# Designing a minibinder for a Naegleria copper chaperone

The target is the cytochrome c oxidase copper chaperone from Naegleria.

Target sequence: MSCETIKSLLSECQQNNADDVSKCKWAEKALQLCTKQTTLENELSLIEKSLSEAPRTPAKKICCSCPDIKKIRDSCLITNGEDNAECKYLITAYRLCLRDVGFSREQANL

Starting binder sequence: MKTEEEKKEEKRKEKRKLMVEVAAEFLELMKTAKKLGESSSLRSIALALFLELLLEMEKGEADPDDIEDPMEFFKLLKKAVEKKHQ

A model of the two together, with the target as the first chain:
């Protein structure tokens, strides 16, 4: 039942993009996930481990860094609460932005 | 002539900007699905796809088209959810 919407989107994508199947990559991934359960906690752990680069000197203080993704994270938390599993992905995106601008792993975990 | 580090920083800035756009579209999909009572399993699939995008971007292998394609897919999924619940 829940996979029918994704199967329809994949089929439509393949018909519209027969000459470039790479355009249907995300629909294919969605179908695989729909038919198989994937543990999201393991994938989040892989992202955190991949952030092993040494810190750099950020241009701004942490409170002033990554404001756009911070607003998106905050909007999710206001709507759904701090413990909402869906918002953990936006929290991770914010942490990745902080790491990308040069903050350490410890600093980004505020 | 730009140094190697300056080229890396420009790529990071471009990825961060595109990541903001994808995150905004992801949030809009999640809000729409919740408002229309779409099942938690569809929302879990959207979460997993967003995570896979984050992994690709962290590895430094994503190009702009790799970021724009999932954004378009989230838009199409949102339309399909809206159509399903008309």
């Amino acid at each position: 039942m829940s996979c029918e919407t994704i199967k329809s989107l994949l089929s439509e994508c393949q018909q519209n993009n027969a000459d470039d199947v790479s355009k249907c990559k995300w629909a294919e991934k969605a179908l695989q996930l729909c038919t198989k359960q994937t543990t999201l906690e393991n994938e989040l752990s892989l992202i955190e481990k991949s952030l092993s680069e040494a810190p750099r000197t950020p241009a701004k203080k942490i409170c002033c860094s990554c404001p756009d993704i911070k607003k998106i994270r905050d909007s999710c938390l206001i709507t759904n609460g701090e413990d909402n599993a869906e918002c953990k992905y936006l929290i991770t995106a914010y942490r990745l932005c902080l790491r990308d601008v040069g903050f350490s792993r410890e600093q980004a975990n505020l | 002539m730009k140094t190697e580090e300056e080229k890396k920083e420009e790529k990071r800035k471009e990825k961060r900007k595109l990541m903001v756009e994808v995150a905004a579209e992801f949030l809009e999909l999640m809000k729409t699905a919740k408002k229309l009572g779409e099942s938690s399993s569809l929302r879990s699939i959207a979460l997993a796809l967003f995570l896979e995008l984050l992994l690709e971007m962290e590895k430094g292998e994503a190009d702009p088209d790799d970021i724009e394609d999932p954004m378009e897919f989230f838009k199409l999924l949102k339309k399909a959810v809206e159509k399903k619940h008309q």

Every structure and outcome here is a computed prediction, and none is a measurement.

1. Claim: changing binder methionine 19 to phenylalanine and isoleucine 45 to aspartate improves predicted binding. Agree or disagree? Disagree; it is far worse. Met19 rests on target Ala93, and Ile45 sits among target Ile6, Ala30, Leu33 and Cys34. The variant cannot be placed reliably. Burying a charge in that nonpolar patch is a likely cost, though the larger Phe19 may contribute. The starting design remains the template, the best design so far, on which each step builds.

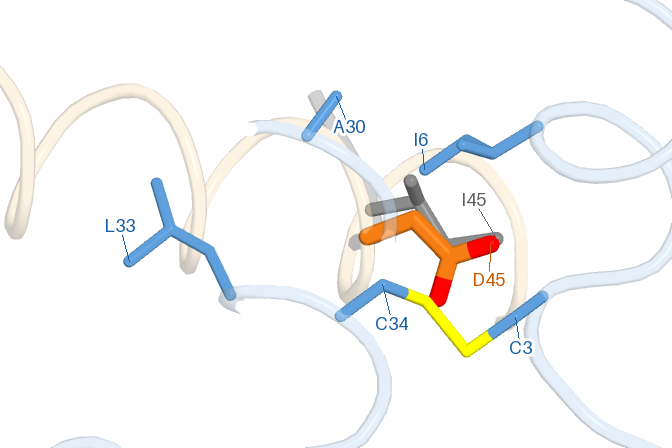
Isoleucine 45 to aspartate, with the old side chain gray, the new one orange, and target residues including Ile6, Ala30, Leu33 and Cys34 blue. Throughout, dashed lines are the polar contacts of just the one model drawn; only those that persist from model to model count as bonds in the text.

2. Compare the template with a variant changing leucine 42 to tyrosine and glutamate 58 to isoleucine: which is predicted to bind more tightly? Neither; they look equivalent, and the template stays. Binder position 42 trades contact with target Ile6 for packing and a hydrogen bond with Thr5. Ile58 keeps target Leu51 and adds Leu96 and Asp100. Packing lost elsewhere, on target Leu33 and Trp26, may offset these gains.

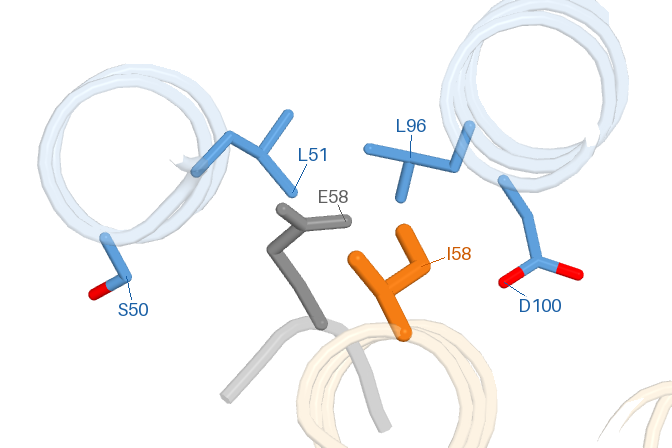
Glutamate 58 to isoleucine, with target Leu51, Leu96 and Asp100.

3. How does changing leucine 53 to glutamine and leucine 77 to phenylalanine stack up against the template on predicted binding? Behind it. Binder Leu53 lies against target Trp26, and Leu77 against target Leu9. No dependable pose emerges. Polar glutamine may suit the tryptophan ring poorly, or phenylalanine may crowd its site.

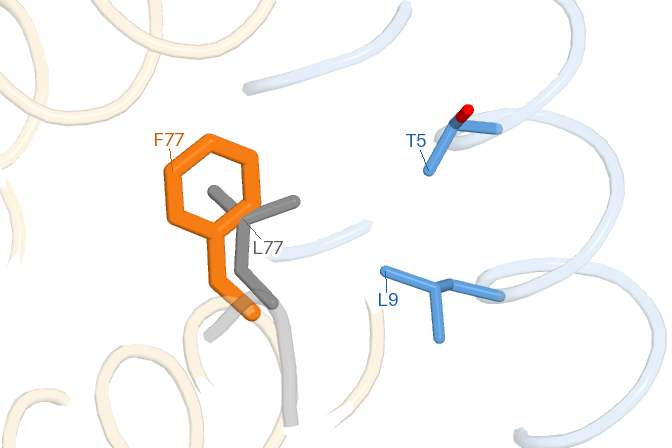
Leucine 77 to phenylalanine, overlaid on the template's pose, with target Thr5 and Leu9.

4. What does changing alanine 23 to phenylalanine and leucine 27 to methionine do to predicted affinity? It reduces it. In the binder's first helix, both original residues touch target Ile72, and Leu27 also reaches target Cys76. The new contacts are uncertain, but a space that fits alanine may be too small for an aromatic ring.

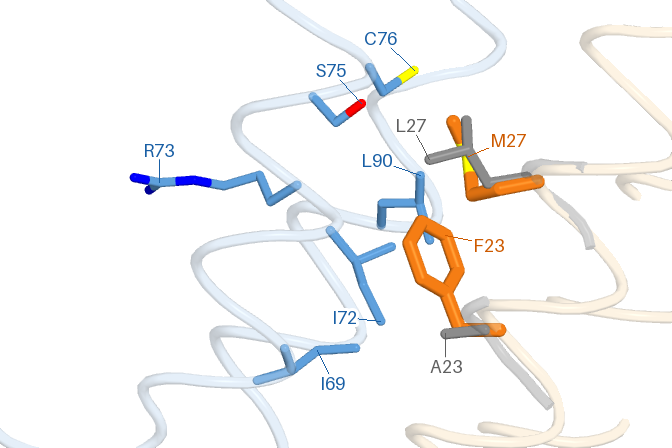
Alanine 23 to phenylalanine and leucine 27 to methionine, overlaid on the template's pose, with target Ile72, Cys76 and Leu90.

5. Claim: changing phenylalanine 73 to leucine and alanine 80 to proline gives a better predicted binder. Agree or disagree? Disagree; it fares far worse, with no reliable placement. From the binder's third helix, Phe73 spans target Leu9, Trp26, Ala27 and Ala30, while Ala80 meets target Leu9. Leucine may underfill the ring's site, and proline may distort the helix.

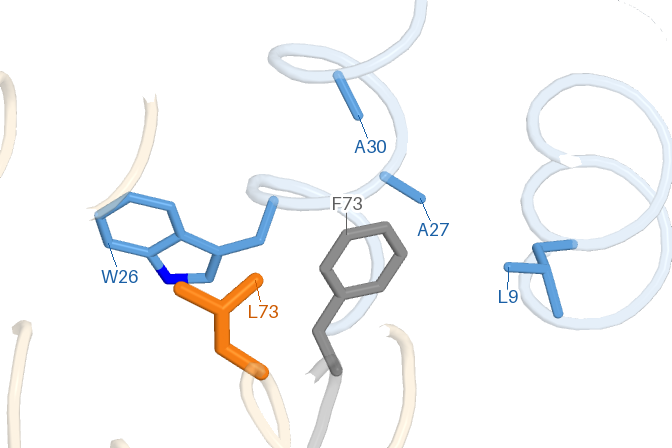
Phenylalanine 73 to leucine, overlaid on the template's pose, with target Leu9, Trp26, Ala27 and Ala30.

6. Which is predicted to bind more tightly, the template or a variant changing alanine 24 to tyrosine and phenylalanine 50 to valine? The template. Binder Ala24 only grazes target Ile72, whereas Phe50 covers target Tyr89, Leu90 and Ala93. The variant's pose is unresolved. Valine is shorter and less suited to a helix, though the bulk of Tyr24 could also be responsible.

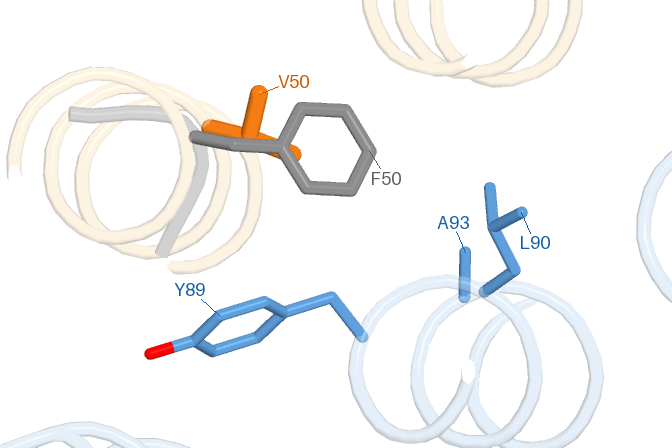
Phenylalanine 50 to valine, with target Tyr89, Leu90 and Ala93.

7. Where does changing serine 41 to aspartate and leucine 49 to tyrosine leave predicted binding? Behind the template. Binder Ser41 hardly reaches target Ser2, but Leu49 nestles among target Trp26, Lys29, Ala30 and Leu33. Tyrosine may be too large for that site, although there is no trustworthy pose to confirm it.

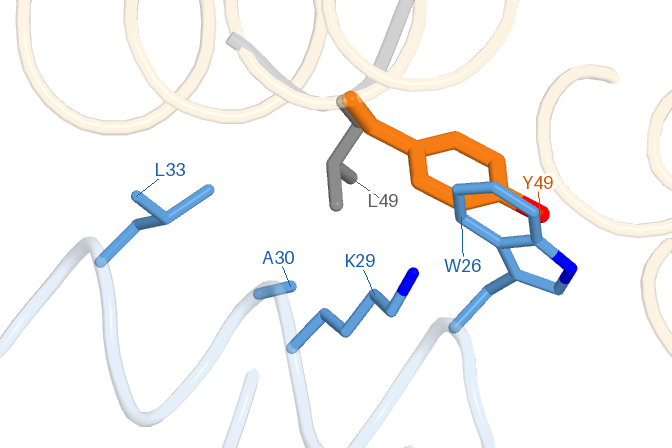
Leucine 49 to tyrosine, overlaid on the template's pose, with target Trp26, Lys29, Ala30 and Leu33.

8. What happens to predicted affinity on changing leucine 49 to tryptophan and glutamate 52 to tyrosine? It drops sharply, and the binding arrangement becomes uncertain. A large ring again replaces the binder's leucine beside target Trp26 and Leu33, suggesting crowding. Replacing binder Glu52 also gives up a salt bridge to target Lys29, while removing a like charge near target Glu43.

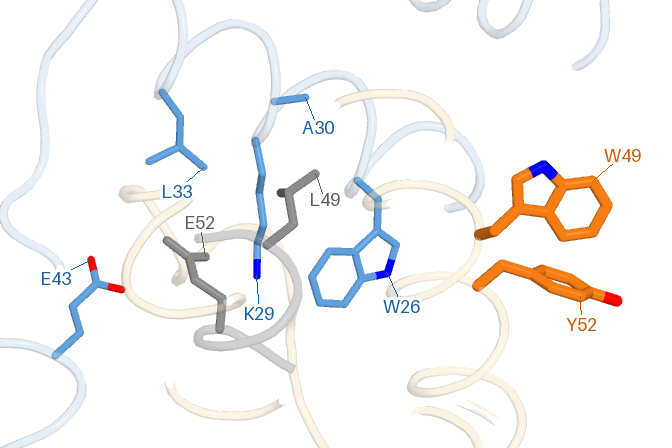
Leucine 49 to tryptophan and glutamate 52 to tyrosine, overlaid on the template's pose, with target Trp26, Lys29, Leu33 and Glu43.

9. Claim: changing arginine 16 to methionine and valine 20 to serine strengthens predicted binding. Agree or disagree? Disagree; it weakens it. Binder Arg16 lies along target Cys97, Asp100 and Val101, pairing its charge with the aspartate, and Val20 touches target Asp68 and Ile69. The new geometry is unclear, but methionine cannot form the salt bridge, and serine offers less nonpolar surface.

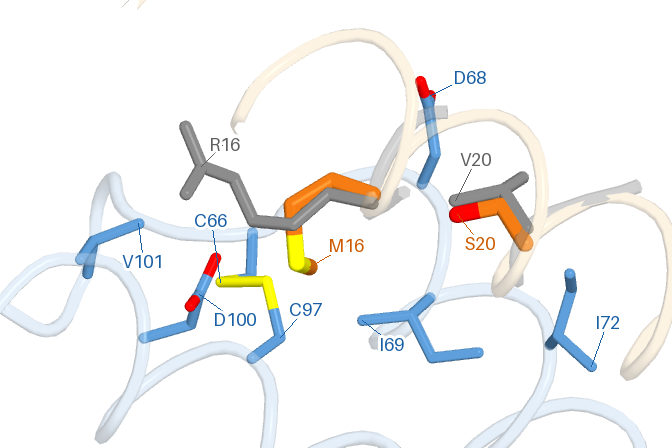
Arginine 16 to methionine and valine 20 to serine, overlaid on the template's pose, with target Asp68, Ile69, Cys97 and Asp100.

10. Compare the template with a variant changing leucine 55 to isoleucine and leucine 76 to asparagine: which is expected to bind more tightly? The variant, by a wide margin, and it becomes the template. Binder Leu55 touches target Ile47, while Ile55 also reaches target Leu40, Glu43 and Leu44. Leu76 skims target Leu9, while Asn76 rests on target Trp26. New salt bridges join binder Glu52 to target Lys36 and binder Lys59 to target Glu43. Isoleucine's branching may fit this patch better, but the credit belongs to the pair.

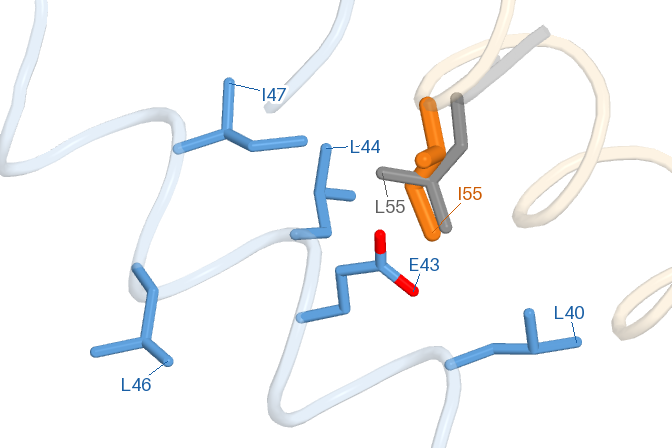
Leucine 55 to isoleucine, with target Leu40, Glu43, Leu44 and Ile47.

11. How does changing isoleucine 55 to arginine and asparagine 76 to serine stack up against the new template? Behind it on predicted binding. Binder Arg55 forms a salt bridge with target Glu43 and keeps Ile47, but loses Leu40 and Leu44. Ser76 gives up the contact with target Trp26. The new charge pair apparently does not repay the lost packing.

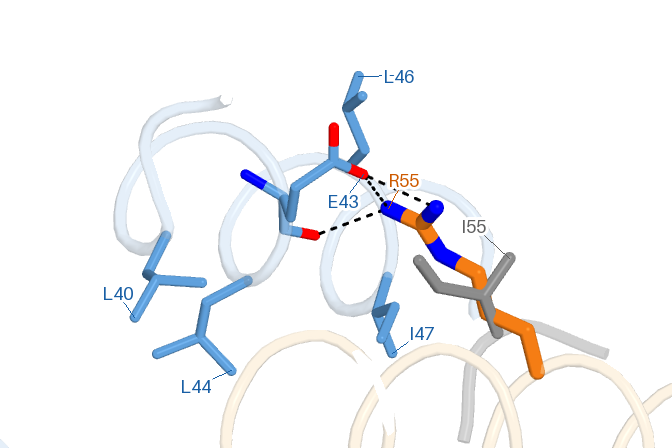
Isoleucine 55 to arginine, with target Leu40, Glu43, Leu44 and Ile47.

12. What does changing glutamate 58 to glutamine and leucine 77 to methionine do to predicted affinity? It lowers it. Binder Gln58 touches target Ile47 and Leu96 just as glutamate does, and Met77 settles against target Trp26, which leucine only brushes. These contacts do not explain the decline.

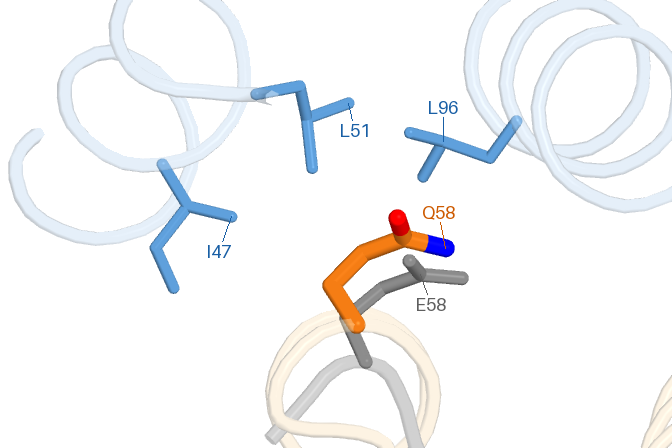
Glutamate 58 to glutamine, with target Ile47, Leu51 and Leu96.

13. Claim: changing lysine 31 to serine and asparagine 76 to phenylalanine improves predicted binding. Agree or disagree? Disagree; it is far worse, and no convincing pose results. In the template, Lys31 hydrogen-bonds to target Ser75 and Asn76 touches target Trp26. Serine is probably too short to keep that bond, and phenylalanine may crowd the tryptophan.

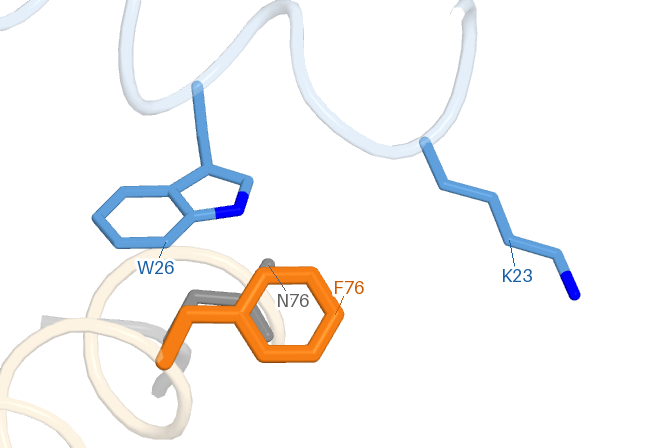
Asparagine 76 to phenylalanine, overlaid on the template's pose, with target Lys23 and Trp26.

14. Which is predicted to bind more tightly, the template or a variant changing leucine 47 to arginine and proline 70 to leucine? The variant, which becomes the template. Binder Arg47 keeps leucine's contact with target Tyr89 and adds a salt bridge to target Glu86, a combination that suits its long stem and charged tip. Leu70 reaches target Trp26, where proline has no steady contact. The pose also shifts, bringing binder Phe26 onto target Glu86 and Tyr89 and breaking the bond to target Ser75, so the gain may have several sources.

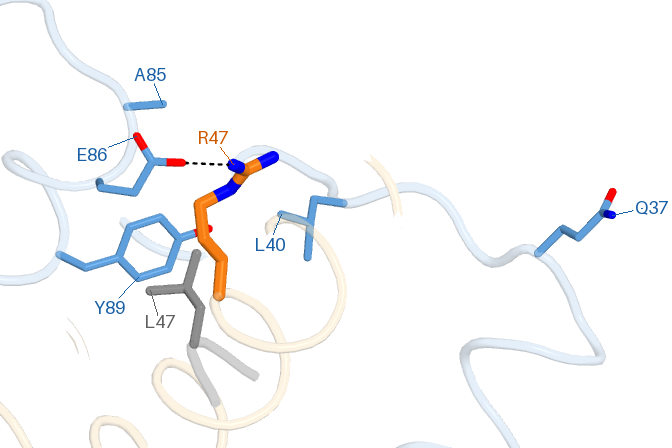
Leucine 47 to arginine, with target Leu40, Glu86 and Tyr89.

15. Where does changing arginine 12 to glutamine and glutamate 58 to methionine leave predicted binding? Far behind the template. Binder Arg12 lies against target Asp100 and, despite their like charges, target Arg56; Gln12 scarcely reaches the aspartate. In this template, Glu58 hydrogen-bonds to the backbone of target Leu51 and Ser52. Methionine adds contact with target Ile47 but loses those bonds. Either loss could matter.

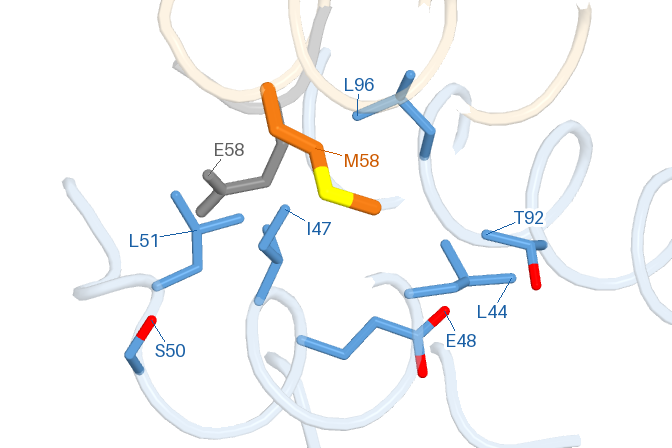
Glutamate 58 to methionine, with target Ile47, Leu51 and Leu96.

16. What does changing serine 41 to threonine and glutamate 52 to leucine do to predicted affinity? It leaves it about the same, so the template stays. Binder position 41 loses its contact with target Met1. Leu52 gives up target Trp26 and the salt bridge to target Lys29, but still touches that lysine and gains target Leu40. Nonpolar contact may compensate for the charge pair.

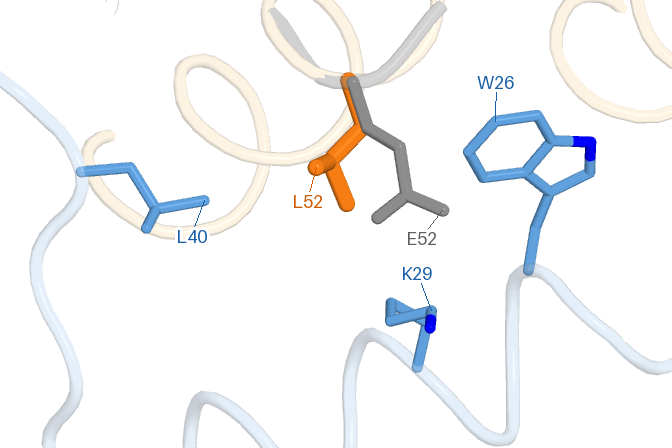
Glutamate 52 to leucine, with target Trp26, Lys29 and Leu40.

17. Claim: changing leucine 54 to histidine and leucine 70 to tryptophan gives a better predicted binder. Agree or disagree? Disagree; it is far worse. Binder His54 keeps target Ala93 and Leu96 but loses Thr92, while Trp70 still meets target Trp26. Elsewhere, despite some new salt bridges, binder Arg43 loses its bridge to target Glu86 and binder Phe50 leaves target Leu90. A polar ring may fit poorly in leucine's place, or tryptophan's bulk may unsettle the interface.

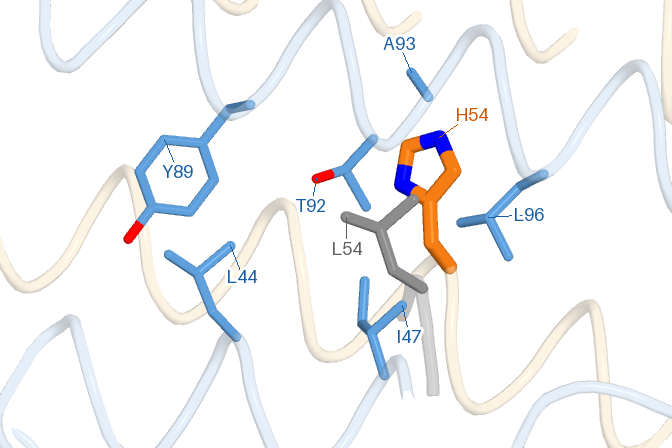
Leucine 54 to histidine, with target Thr92, Ala93 and Leu96.

18. Compare the template with a variant changing arginine 12 to asparagine and valine 20 to isoleucine: which is expected to bind more tightly? The template. Binder Asn12 loses target Arg56 and only grazes Asp100, while Ile20 keeps target Asp68 but loses Ile69. As in step 15, binder Arg16 also parts from target Cys97, suggesting that Arg12 helps seat this end of the helix.

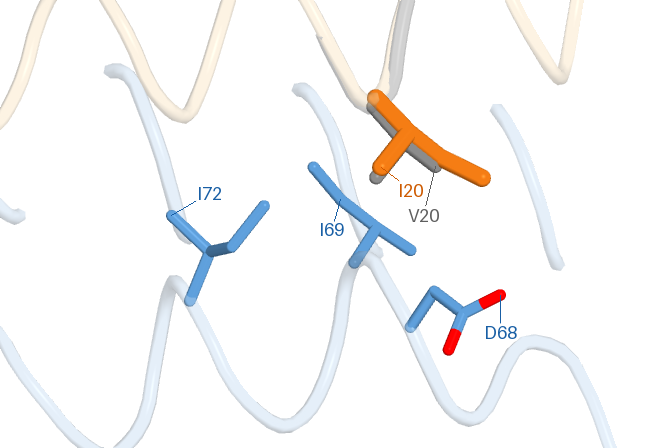
Valine 20 to isoleucine, with target Asp68, Ile69 and Ile72.

19. How does changing leucine 70 to proline and asparagine 76 to leucine stack up against the template on predicted binding? Far behind it. Both changes restore starting residues, and their own contacts explain little: binder position 70 still touches target Trp26, and position 76 skims target Leu9 before and after. Nearby, binder Asp66 and Asp69 lose salt bridges to target Lys25 and Lys23, respectively, so the pair may influence how the third helix sits.

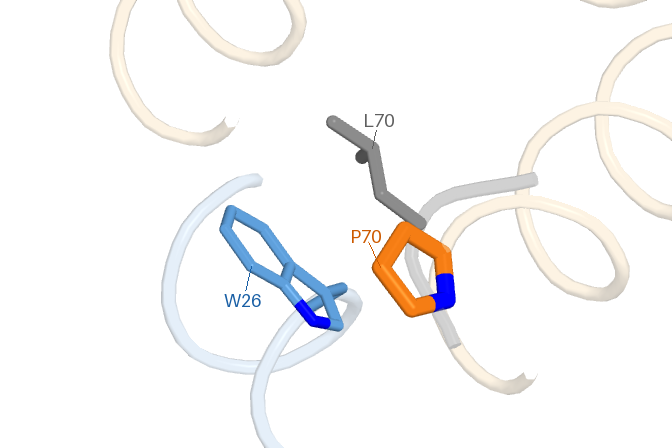
Leucine 70 to proline, with target Trp26.

The best design overall is the template from step 14, which carries Ile55 and Asn76 from step 10 together with Arg47 and Leu70. It is predicted to bind far better than the starting design, and its interface is modelled with confidence.

Final binder sequence: MKTEEEKKEEKRKEKRKLMVEVAAEFLELMKTAKKLGESSSLRSIARALFLELLIEMEKGEADPDDIEDLMEFFKNLKKAVEKKHQ

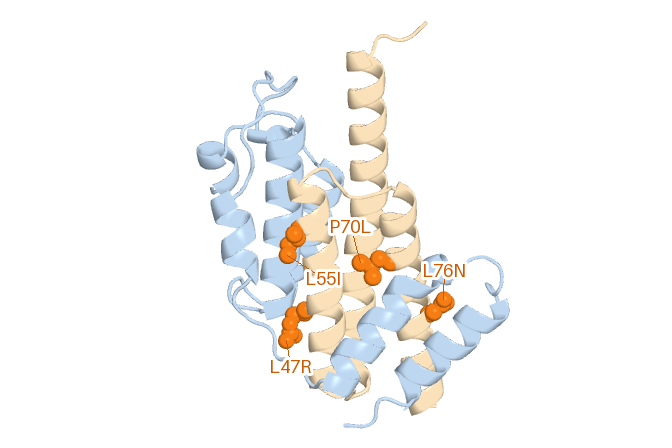
The final complex, with the target pale blue, the binder pale orange, and side chains that differ from the start as orange spheres.

For this target, the predictions favor a binder whose second helix presents a mostly nonpolar face. Binder Ile45 and Leu49 cover the patch around target Ala30 and Leu33, Leu51 and Ile55 meet target Ile47, and Phe50 and Leu54 lie along the target stretch from Tyr89 to Leu96. On the third helix, aromatic Phe73 and aliphatic Leu70 gather around target Trp26. Asparagine is favored at binder position 76, although it makes little direct contact in the final model.

Around this core, the predictions favor matching charges: binder Arg43 and Arg47 at target Glu86, Arg12 and Arg16 near target Asp100, and Asp66 and Asp69 facing target Lys25 and Lys23. Binder Glu58 supplies hydrogen bonds to the target backbone in the final pose, though isoleucine is tolerated there in the starting design. Binder positions 41, 42 and 52 also show some latitude.

The predictions disfavor charge at binder positions 45 and 55, large rings at 23, 49, 70 and 76, polar residues at 53 and 54, smaller side chains at 12, 16, 50 and 73, and proline at 70 or 80. Because every change is tested alongside another, each of these preferences is an inference from a pair.